# A minibinder for a RimI-like acetylase

A surface that mixes long, charged side chains with very small ones poses two problems: the charges need partners, and the shallow patches need close cover. The site on the ribosomal protein S18 acetylase RimI-like enzyme from Streptosporangiaceae was such a surface, with arginine-rich loops beside a helical stretch bearing glycine, proline, leucine and alanine.

Target sequence: MGCVEDTVNGGASVKVRAATVDDIPELVRLREILDRRMRADEGGYPVYDGWQEAYARSLRERMGAPDVAVFVIDRPDGDGLAACGMGFIYERFPGPVLPDGRFGYVLGMTTDPAYRRRGYGRAILEALLDWYRANGVRRVDLHATSDGEPLYRAFGFDAHYPALTWVDPAP

Starting binder, 77 residues: MEELLDELFNALEEPQNPKKYAKEAREIIKELKKKGEFTERARKKAKRVLYAITFYLFEDGQEEEAKKLYKEVQENL

This is the structural model for those sequences.
């Protein structure tokens, strides 16, 4: 009884782990999937040449930093990743609500479509929230796709103010 | 009775049939209201469960059903 539940959480063996540099090619692939989904939701933004290499370089430089978490789930039936998600800790001026000025931002939440409905997005979100709690970060923001938004709301994310974006119209 | 909502939420870690879970959640909510036990805490638990079910309806490709449930939770709970 306890052995099954110790090795299988929620009826499935879902193992969230920290990413390593060996995961970077798969992280780039999952970012492409997410980016296509987000552009479909938001009507499109330009895609810049060289973004994959810039993304990989930034991951290599920042993965392992204390203000960055990159969590992944391996594919159960082969090499590669089934899912990933990332968290950043940012510092702002301290204030009455954020005495240390620290807040979190979650991004890069992606599950490969072939591995959906396995609880992977939930498992990664739980790991990120645990990571934020362990770091004393009590306010965390994100931008959600329309089909991902209910997951975040299930974990208590809410929309208090509209998020607004300025894109410089200058050529 | 509201702990059944916690159990249902935990069961949703690997949902096979989100419509079935939606039916179960609605039955639990109905019973809580009937007994006068649909407290603010029970309401929060119900929202959490129904939002999670909405997510899995989207993942299951049931977009219209997911949108209907999402709106129901936003407006009525």
């Amino acid at each position: 009884m306890g052995c099954v539940e110790d090795t299988v959480n929620g009826g499935a063996s879902v193992k969230v782990r920290a990413a390593t540099v060996d995961d970077i090619p798969e992280l780039v692939r999952l970012r492409e999937i997410l980016d296509r989904r987000m552009r479909a939701d938001e009507g499109g933004y330009p895609v810049y040449d060289g973004w994959q290499e810039a993304y990989a370089r930034s991951l290599r430089e920042r993965m392992g930093a204390p203000d960055v978490a990159v969590f992944v789930i391996d594919r159960p039936d082969g090499d590669g990743l089934a899912a990933c998600g990332m968290g950043f800790i940012y510092e702002r001026f301290p204030g009455p609500v954020l005495p240390d000025g620290r807040f979190g931002y979650v991004l890069g939440m992606t599950t490969d479509p072939a591995y959906r409905r396995r609880g992977y997005g939930r498992a990664i979100l739980e790991a990120l929230l645990d990571w934020y709690r362990a770091n004393g970060v009590r306010r965390v923001d994100l931008h959600a796709t329309s089909d991902g938004e209910p997951l975040y709301r299930a974990f208590g994310f809410d929309a208090h103010y509209p998020a607004l974006t300025w894109v410089d119209p200058a050529p | 009775m509201e702990e059944l909502l916690d159990e249902l939420f935990n069961a949703l870690e690997e949902p096979q049939n989100p419509k079935k879970y939606a039916k179960e959640a609605r039955e639990i909510i109905k019973e809580l209201k009937k007994k006068g036990e649909f407290t603010e805490r029970a309401r929060k638990k119900a929202k959490r469960v129904l939002y999670a079910i909405t997510f899995y309806l989207f993942e299951d490709g049931q977009e219209e059903e997911a949108k209907k449930l999402y709106k129901e939770v936003q407006e009525n709970l």

All structures here were computer models, and every effect on binding was predicted from their interfaces rather than measured.

At the start, the binder's third helix laid Tyr51, Thr54, Phe55 and Phe58 across the target's Asp147 to Ala154 segment, while its Glu59 and Asp60 met target Arg117. Binder Phe9 and Glu13 engaged target Arg122, and binder Tyr70 hydrogen-bonded to target Glu149 and Arg153. Each step made two edits to the best binder so far, the current lead, and was compared with it.

1. Glu14Phe + Phe58Lys left predicted binding essentially unchanged. In the third helix, Lys58 formed a salt bridge with target Asp147 but gave up the ring's contact with Pro150. Loop position 14 moved from target Arg118 to Asn9 and Val14, and binder Phe55 lost touch with target Gly148. The charge pair may have offset the lost packing. The starting design remained the current lead.

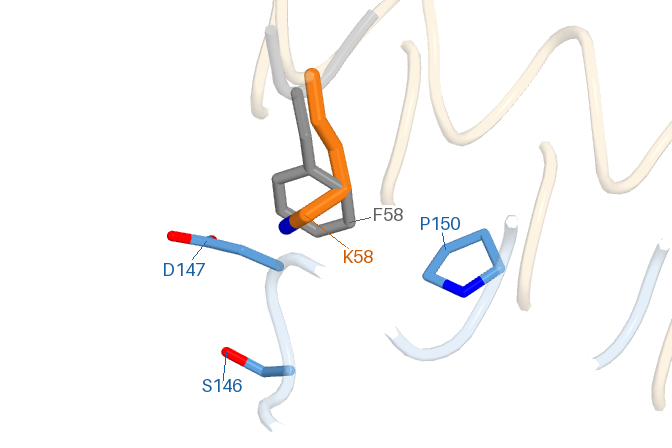
Phe58Lys is shown with the old side chain in gray, the new one in orange, and target Ser146, Asp147 and Pro150 in blue. In every panel, a dashed line is a polar contact in that particular model; the description keeps to bonds found in a majority of the models.

2. Ala52Tyr + Phe58Tyr was computed to be favorable. In the third helix, Ala52 had only grazed target Pro150 and Ala154, whereas Tyr52 reached Arg122 and Leu151. Tyr58 kept target Asp147 and Pro150 and added Ser146. Tyrosine can cover both a leucine and the flat face of an arginine, so Tyr52 plausibly filled unused space, although the edits were not separated. Both were carried forward.

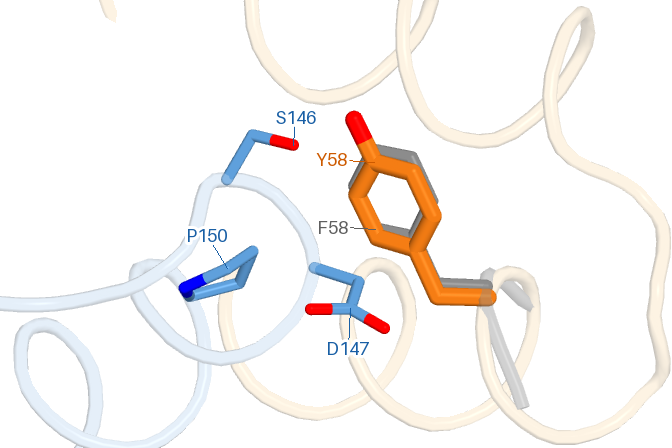
Phe58Tyr is shown with target Ser146, Asp147 and Pro150.

3. Glu13His + Tyr58Phe was predicted to be tolerated, without gain. The loop histidine lost the salt bridge to target Arg122 and only brushed Arg117. Phe58 lost target Ser146 but still covered Asp147 and Pro150. Neither the bridge nor the hydroxyl appeared essential, which pointed toward Tyr52 as the main contributor in step 2. The current lead stood.

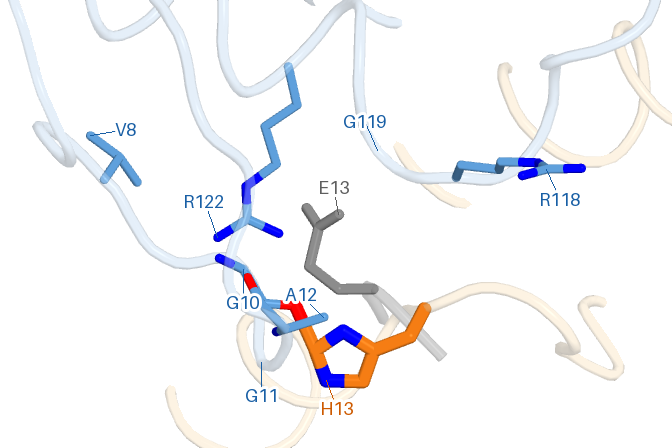
Glu13His is shown with nearby target residues, including Arg118, Gly119 and Arg122.

4. Arg48Asn + Phe55Leu was predicted to be severely damaging, and the binder could no longer be placed reliably. In the current lead's third helix, Arg48 rested against target Ala154, and Phe55 covered Gly148, Pro150 and Leu151. Glycine lets a flat ring approach the backbone closely, a fit that branched leucine may not reproduce, though the shorter Asn48 could also have contributed. Both edits were discarded.

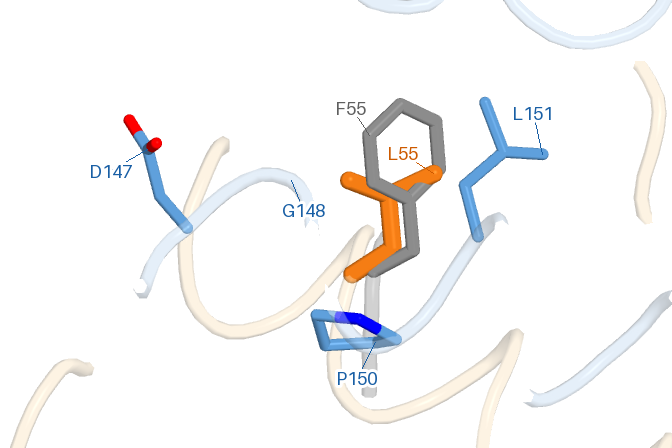
Phe55Leu is shown with target Asp147, Gly148, Pro150 and Leu151.

5. Tyr51Asn + Phe55Met greatly underperformed in silico, gave no dependable model of the complex, and was dropped. Binder Tyr51 had lain against target Arg153 and Ala154, one helical turn from Phe55. Replacing both rings with a small amide and a flexible chain probably removed too much rigid packing surface.

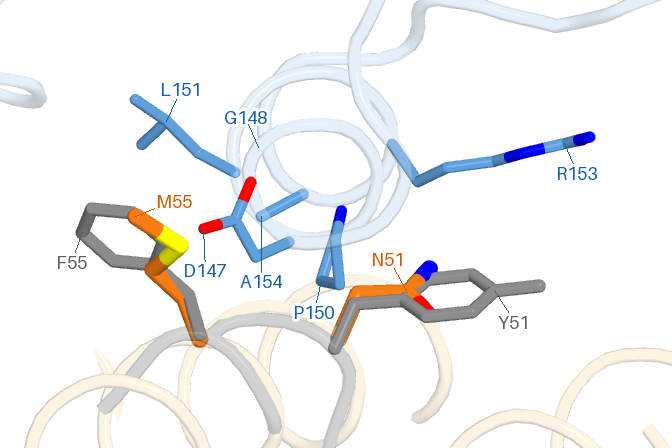
Tyr51Asn + Phe55Met is shown with target residues including Gly148, Pro150, Leu151, Arg153 and Ala154.

6. Arg48Phe + Gln74Arg reduced predicted binding. Phe48 kept target Ala154 and added Gly156. In the fourth helix, Gln74 had scarcely reached target Arg153, but Arg74 lay against it, bringing two positive charges together. Repulsion was a plausible cause, although the new ring could have shared the blame. Neither edit was kept.

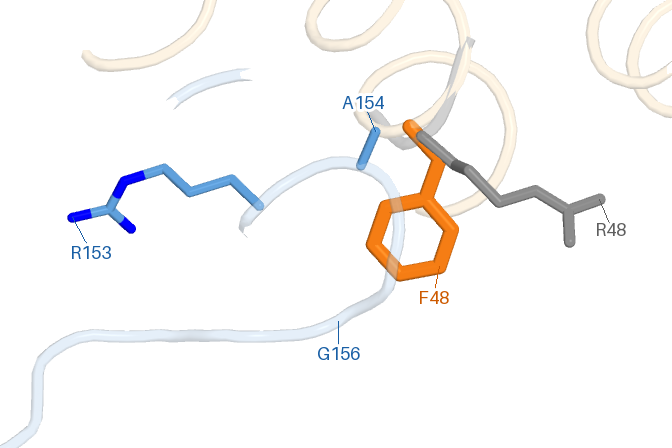
Arg48Phe is shown with target Arg153, Ala154 and Gly156.

7. Glu59Asp + Asp60Gln was computed to be strongly unfavorable and left the binding mode unresolved. At the end of the third helix, Glu59 had contacted target Arg116 and Arg117 and hydrogen-bonded to the latter's backbone, while Asp60 formed a salt bridge with Arg117. Shortening one acid and neutralizing the other probably undid this arrangement. The pair was rejected.

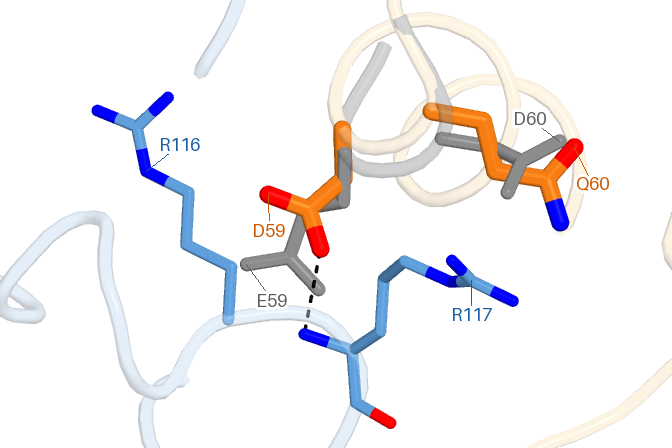
Glu59Asp + Asp60Gln is shown with target Arg116 and Arg117.

8. With Arg48Leu + Glu59Leu, predicted binding fell sharply, and no trustworthy complex emerged. Leucine at 59 had no side-chain atom able to accept the hydrogen bond from the target's Arg117 backbone, and no charge to complement the arginines. Any cost of changing the residue beside target Ala154 could not be separated from this. The current lead was retained.

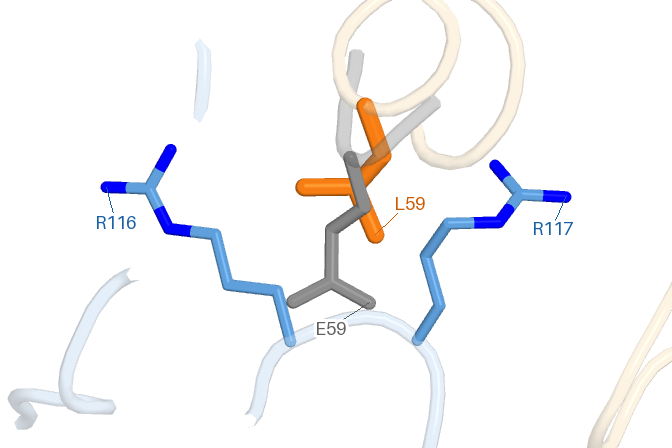
Glu59Leu is shown with target Arg116 and Arg117.

9. Glu13Tyr + Arg48Met performed about as well in silico as the current lead and was not adopted. Tyr13 gave up the salt bridge with target Arg122 but spread over Gly10, Gly11, Gly119, Arg122 and Ala123, hydrogen-bonding to Glu126 and the Ala123 backbone. Met48 made only faint contact with target Ala154. The broader loop contact either added little or was canceled by the edit at 48.

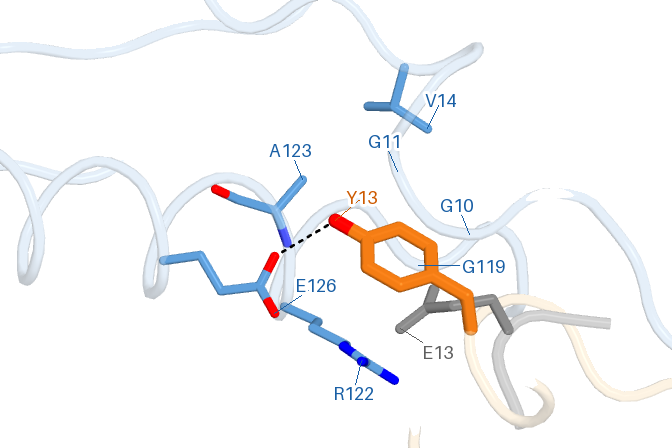
Glu13Tyr is shown with target residues including Gly10, Gly11, Arg122, Ala123 and Glu126.

10. Tyr52Asn + Tyr56Trp was predicted to be highly damaging, with no credible docked arrangement. Asparagine was probably too short to span target Arg122 and Leu151 as Tyr52 had. Alanine had permitted a complex at 52, however, so crowding by tryptophan, where the third helix's Tyr56 had met target Arg117, was also plausible. Both edits were set aside.

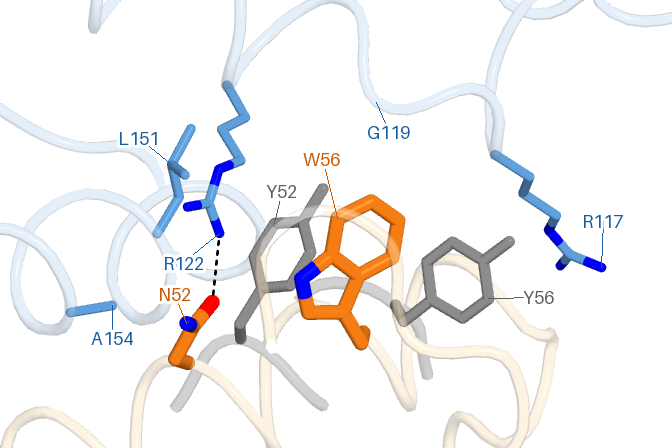
Tyr52Asn + Tyr56Trp is shown with target Arg117, Gly119, Arg122, Leu151 and Ala154.

11. Glu13Asp + Lys35Ala improved predicted binding. The shorter loop acid kept the salt bridge to target Arg122 and now lay against Gly119. Binder Asn10 gained a hydrogen bond to that arginine, while binder Glu59 lost some contact with target Arg117. Position 35, in the second helix, had no steady target contact before or after. A snugger loop was a likely explanation, but an indirect effect of helix-favoring alanine remained possible. Both edits entered the current lead.

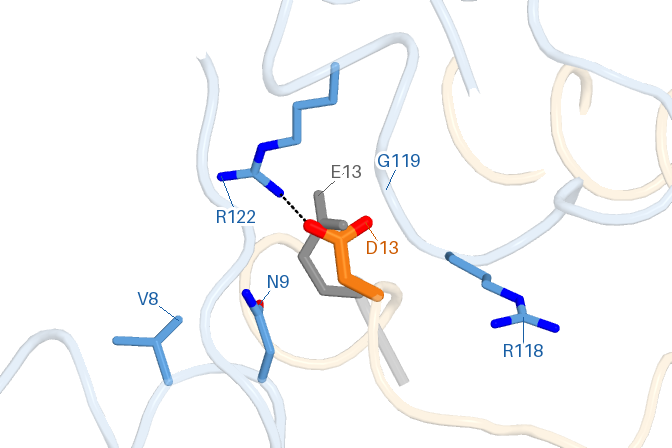
Glu13Asp is shown with target Val8, Asn9, Arg118, Gly119 and Arg122.

12. Glu14Gln + Tyr56Gln outperformed the current lead in silico and replaced it. Position 14 exchanged a glancing contact with target Gly10 for one with Arg117. Gln56 stayed against target Arg117 but lost the tyrosine's hydrogen bond to the Gly119 backbone. Around that arginine, binder Gln16 gained a hydrogen bond through its backbone, Pro18 made contact, and Glu59 regained its packing. Removing the bulky ring may have let these residues close in.

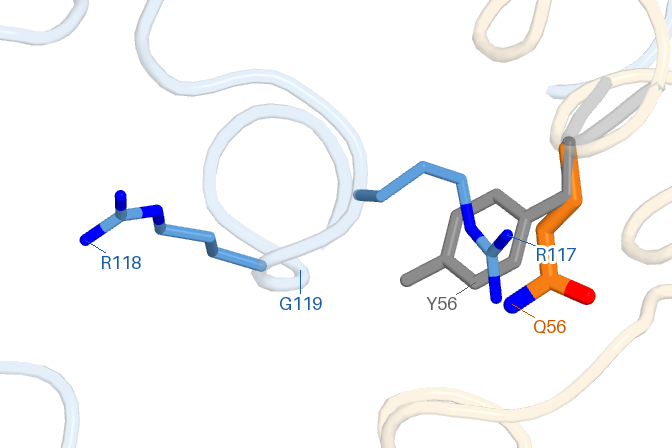
Tyr56Gln is shown with target Arg117, Arg118 and Gly119.

13. Phe55Tyr + Gln56Tyr was computed to be unfavorable and was not retained. Tyr55 held target Pro150 and Leu151 but lost Gly148, while Tyr56 contacted Arg117 as the glutamine had. Either the added hydroxyl at 55 or the restored bulk at 56 could have disturbed the fit.

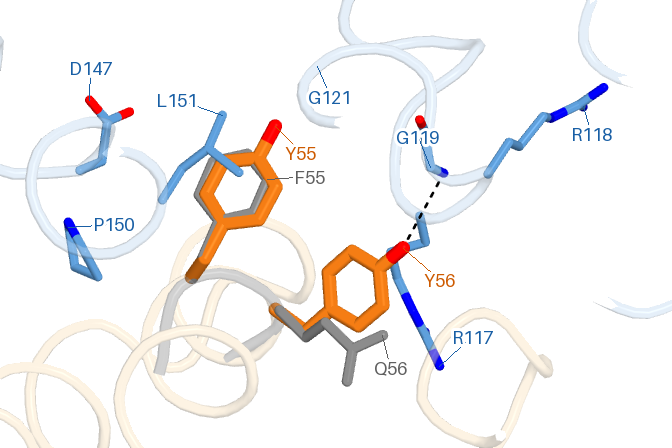
Phe55Tyr + Gln56Tyr is shown with target residues including Arg117, Gly119, Pro150 and Leu151.

14. Arg48Phe + Glu59Ser underperformed in silico. Phe48 again touched target Ala154 and Gly156, and binder Tyr52 also reached Ala154. Ser59 still met target Arg117 but lost Arg116 and the hydrogen bond to the Arg117 backbone, and binder Asp60 packed less against Arg117. Serine seemed too short for the glutamate's role, though Phe48 had now appeared in two unfavorable pairs. The current lead stayed.

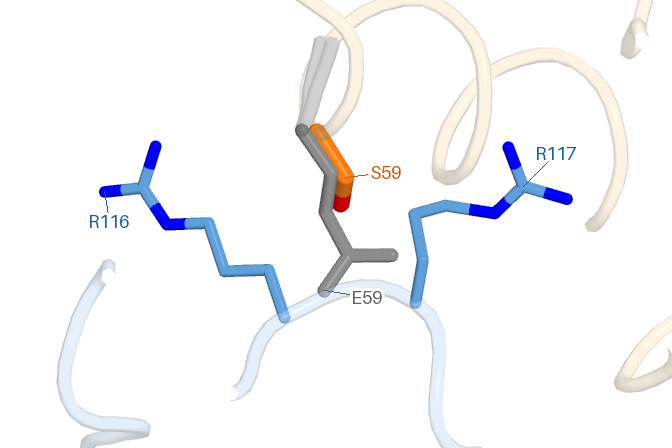
Glu59Ser is shown with target Arg116 and Arg117.

15. After Gln14Met + Phe55Tyr, predicted binding was about the same, and neither edit was taken up. Met14 contacted target Gly10 instead of skimming Arg117. Tyr55 again kept target Pro150 and Leu151 without Gly148. Unless methionine masked a penalty, tyrosine was acceptable at 55, and the decline in step 13 more likely arose from Tyr56.

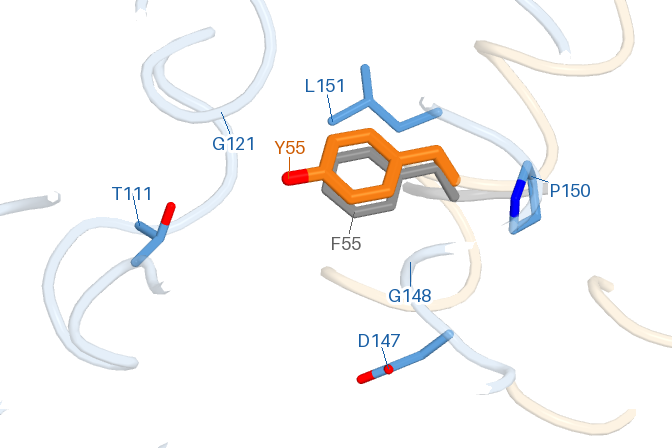
Phe55Tyr is shown with target residues including Gly148, Pro150 and Leu151.

16. Gln14Tyr + Tyr51His was predicted to be damaging. Tyr14 reached target Asn9 and Arg118. His51 kept target Arg153 and Ala154 and added Pro150, which binder Tyr70 ceased to touch. The contacts did not clearly explain the decline, though the smaller, more polar ring may have covered the target helix less well. The pair was abandoned.

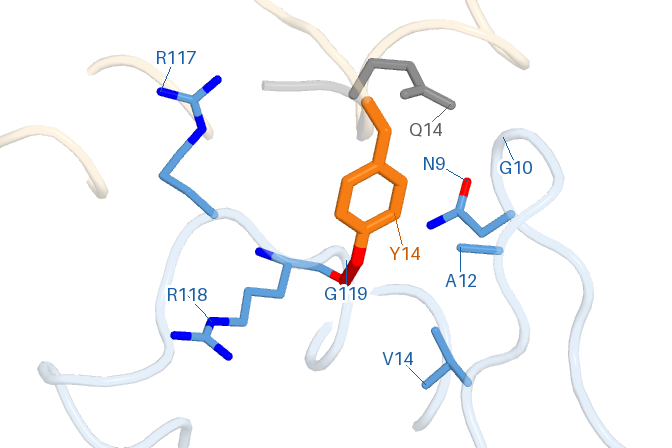
Gln14Tyr is shown with target residues including Asn9, Gly10, Arg117 and Arg118.

17. Phe55Arg + Glu59Gln reduced predicted binding drastically, and the binder's position became uncertain. Arginine introduced a charge where the ring had covered target Gly148, Pro150 and Leu151, while glutamine removed the negative charge beside target Arg116 and Arg117. Either mismatch might have sufficed, and the current lead was kept.

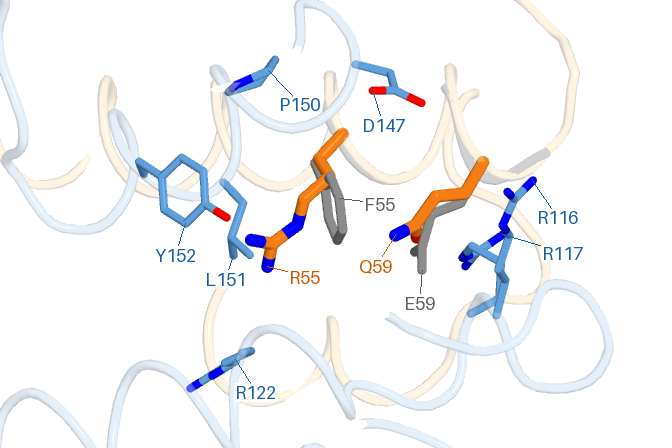
Phe55Arg + Glu59Gln, laid onto the earlier design's pose, is shown with target residues including Arg116, Arg117, Pro150 and Leu151.

The best design was the one from step 12, carrying Glu13Asp + Glu14Gln + Lys35Ala + Ala52Tyr + Tyr56Gln + Phe58Tyr. It far outperformed the starting binder in silico, and its interface was modeled with confidence.

Final binder: MEELLDELFNALDQPQNPKKYAKEAREIIKELKKAGEFTERARKKAKRVLYYITFQLYEDGQEEEAKKLYKEVQENL

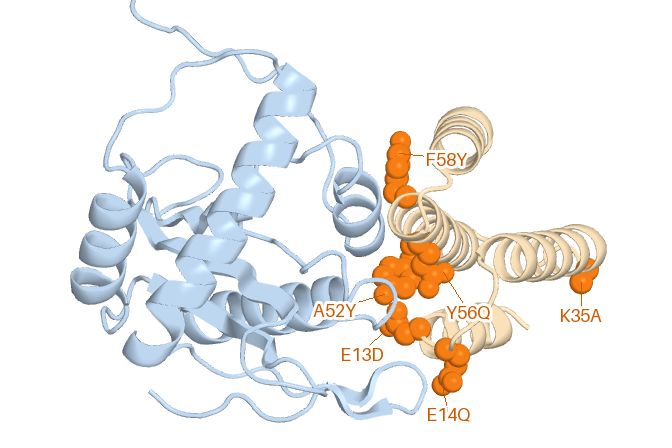
The final complex is shown with the target in pale blue, the binder in pale orange, and side chains that differ from the start as orange spheres.

The predictions favored an aromatic face on the binder's third helix: phenylalanine or tyrosine at 55 over target Pro150 and Leu151, Tyr51 against Arg153 and Ala154, and Tyr52 between Arg122 and Leu151. Either tyrosine or phenylalanine served at 58, beside target Asp147 and Pro150. Binder Phe9, Thr54 and Tyr70 supported the interface but were never varied.

Around target Arg117, the models preferred Glu59 for its reach and charge, Asp60 for its salt bridge, and probably glutamine over a large ring at 56. Aspartate at 13 suited target Arg122, although loop positions 13 and 14 accepted varied side chains. At 48, arginine remained the safest choice, with methionine apparently tolerated.

With the caution that edits always came in pairs, the predictions argued against nonaromatic residues at 55, smaller residues at 51 or 52, any tested replacement of Glu59, phenylalanine at 48, and a new positive charge beside target Arg153.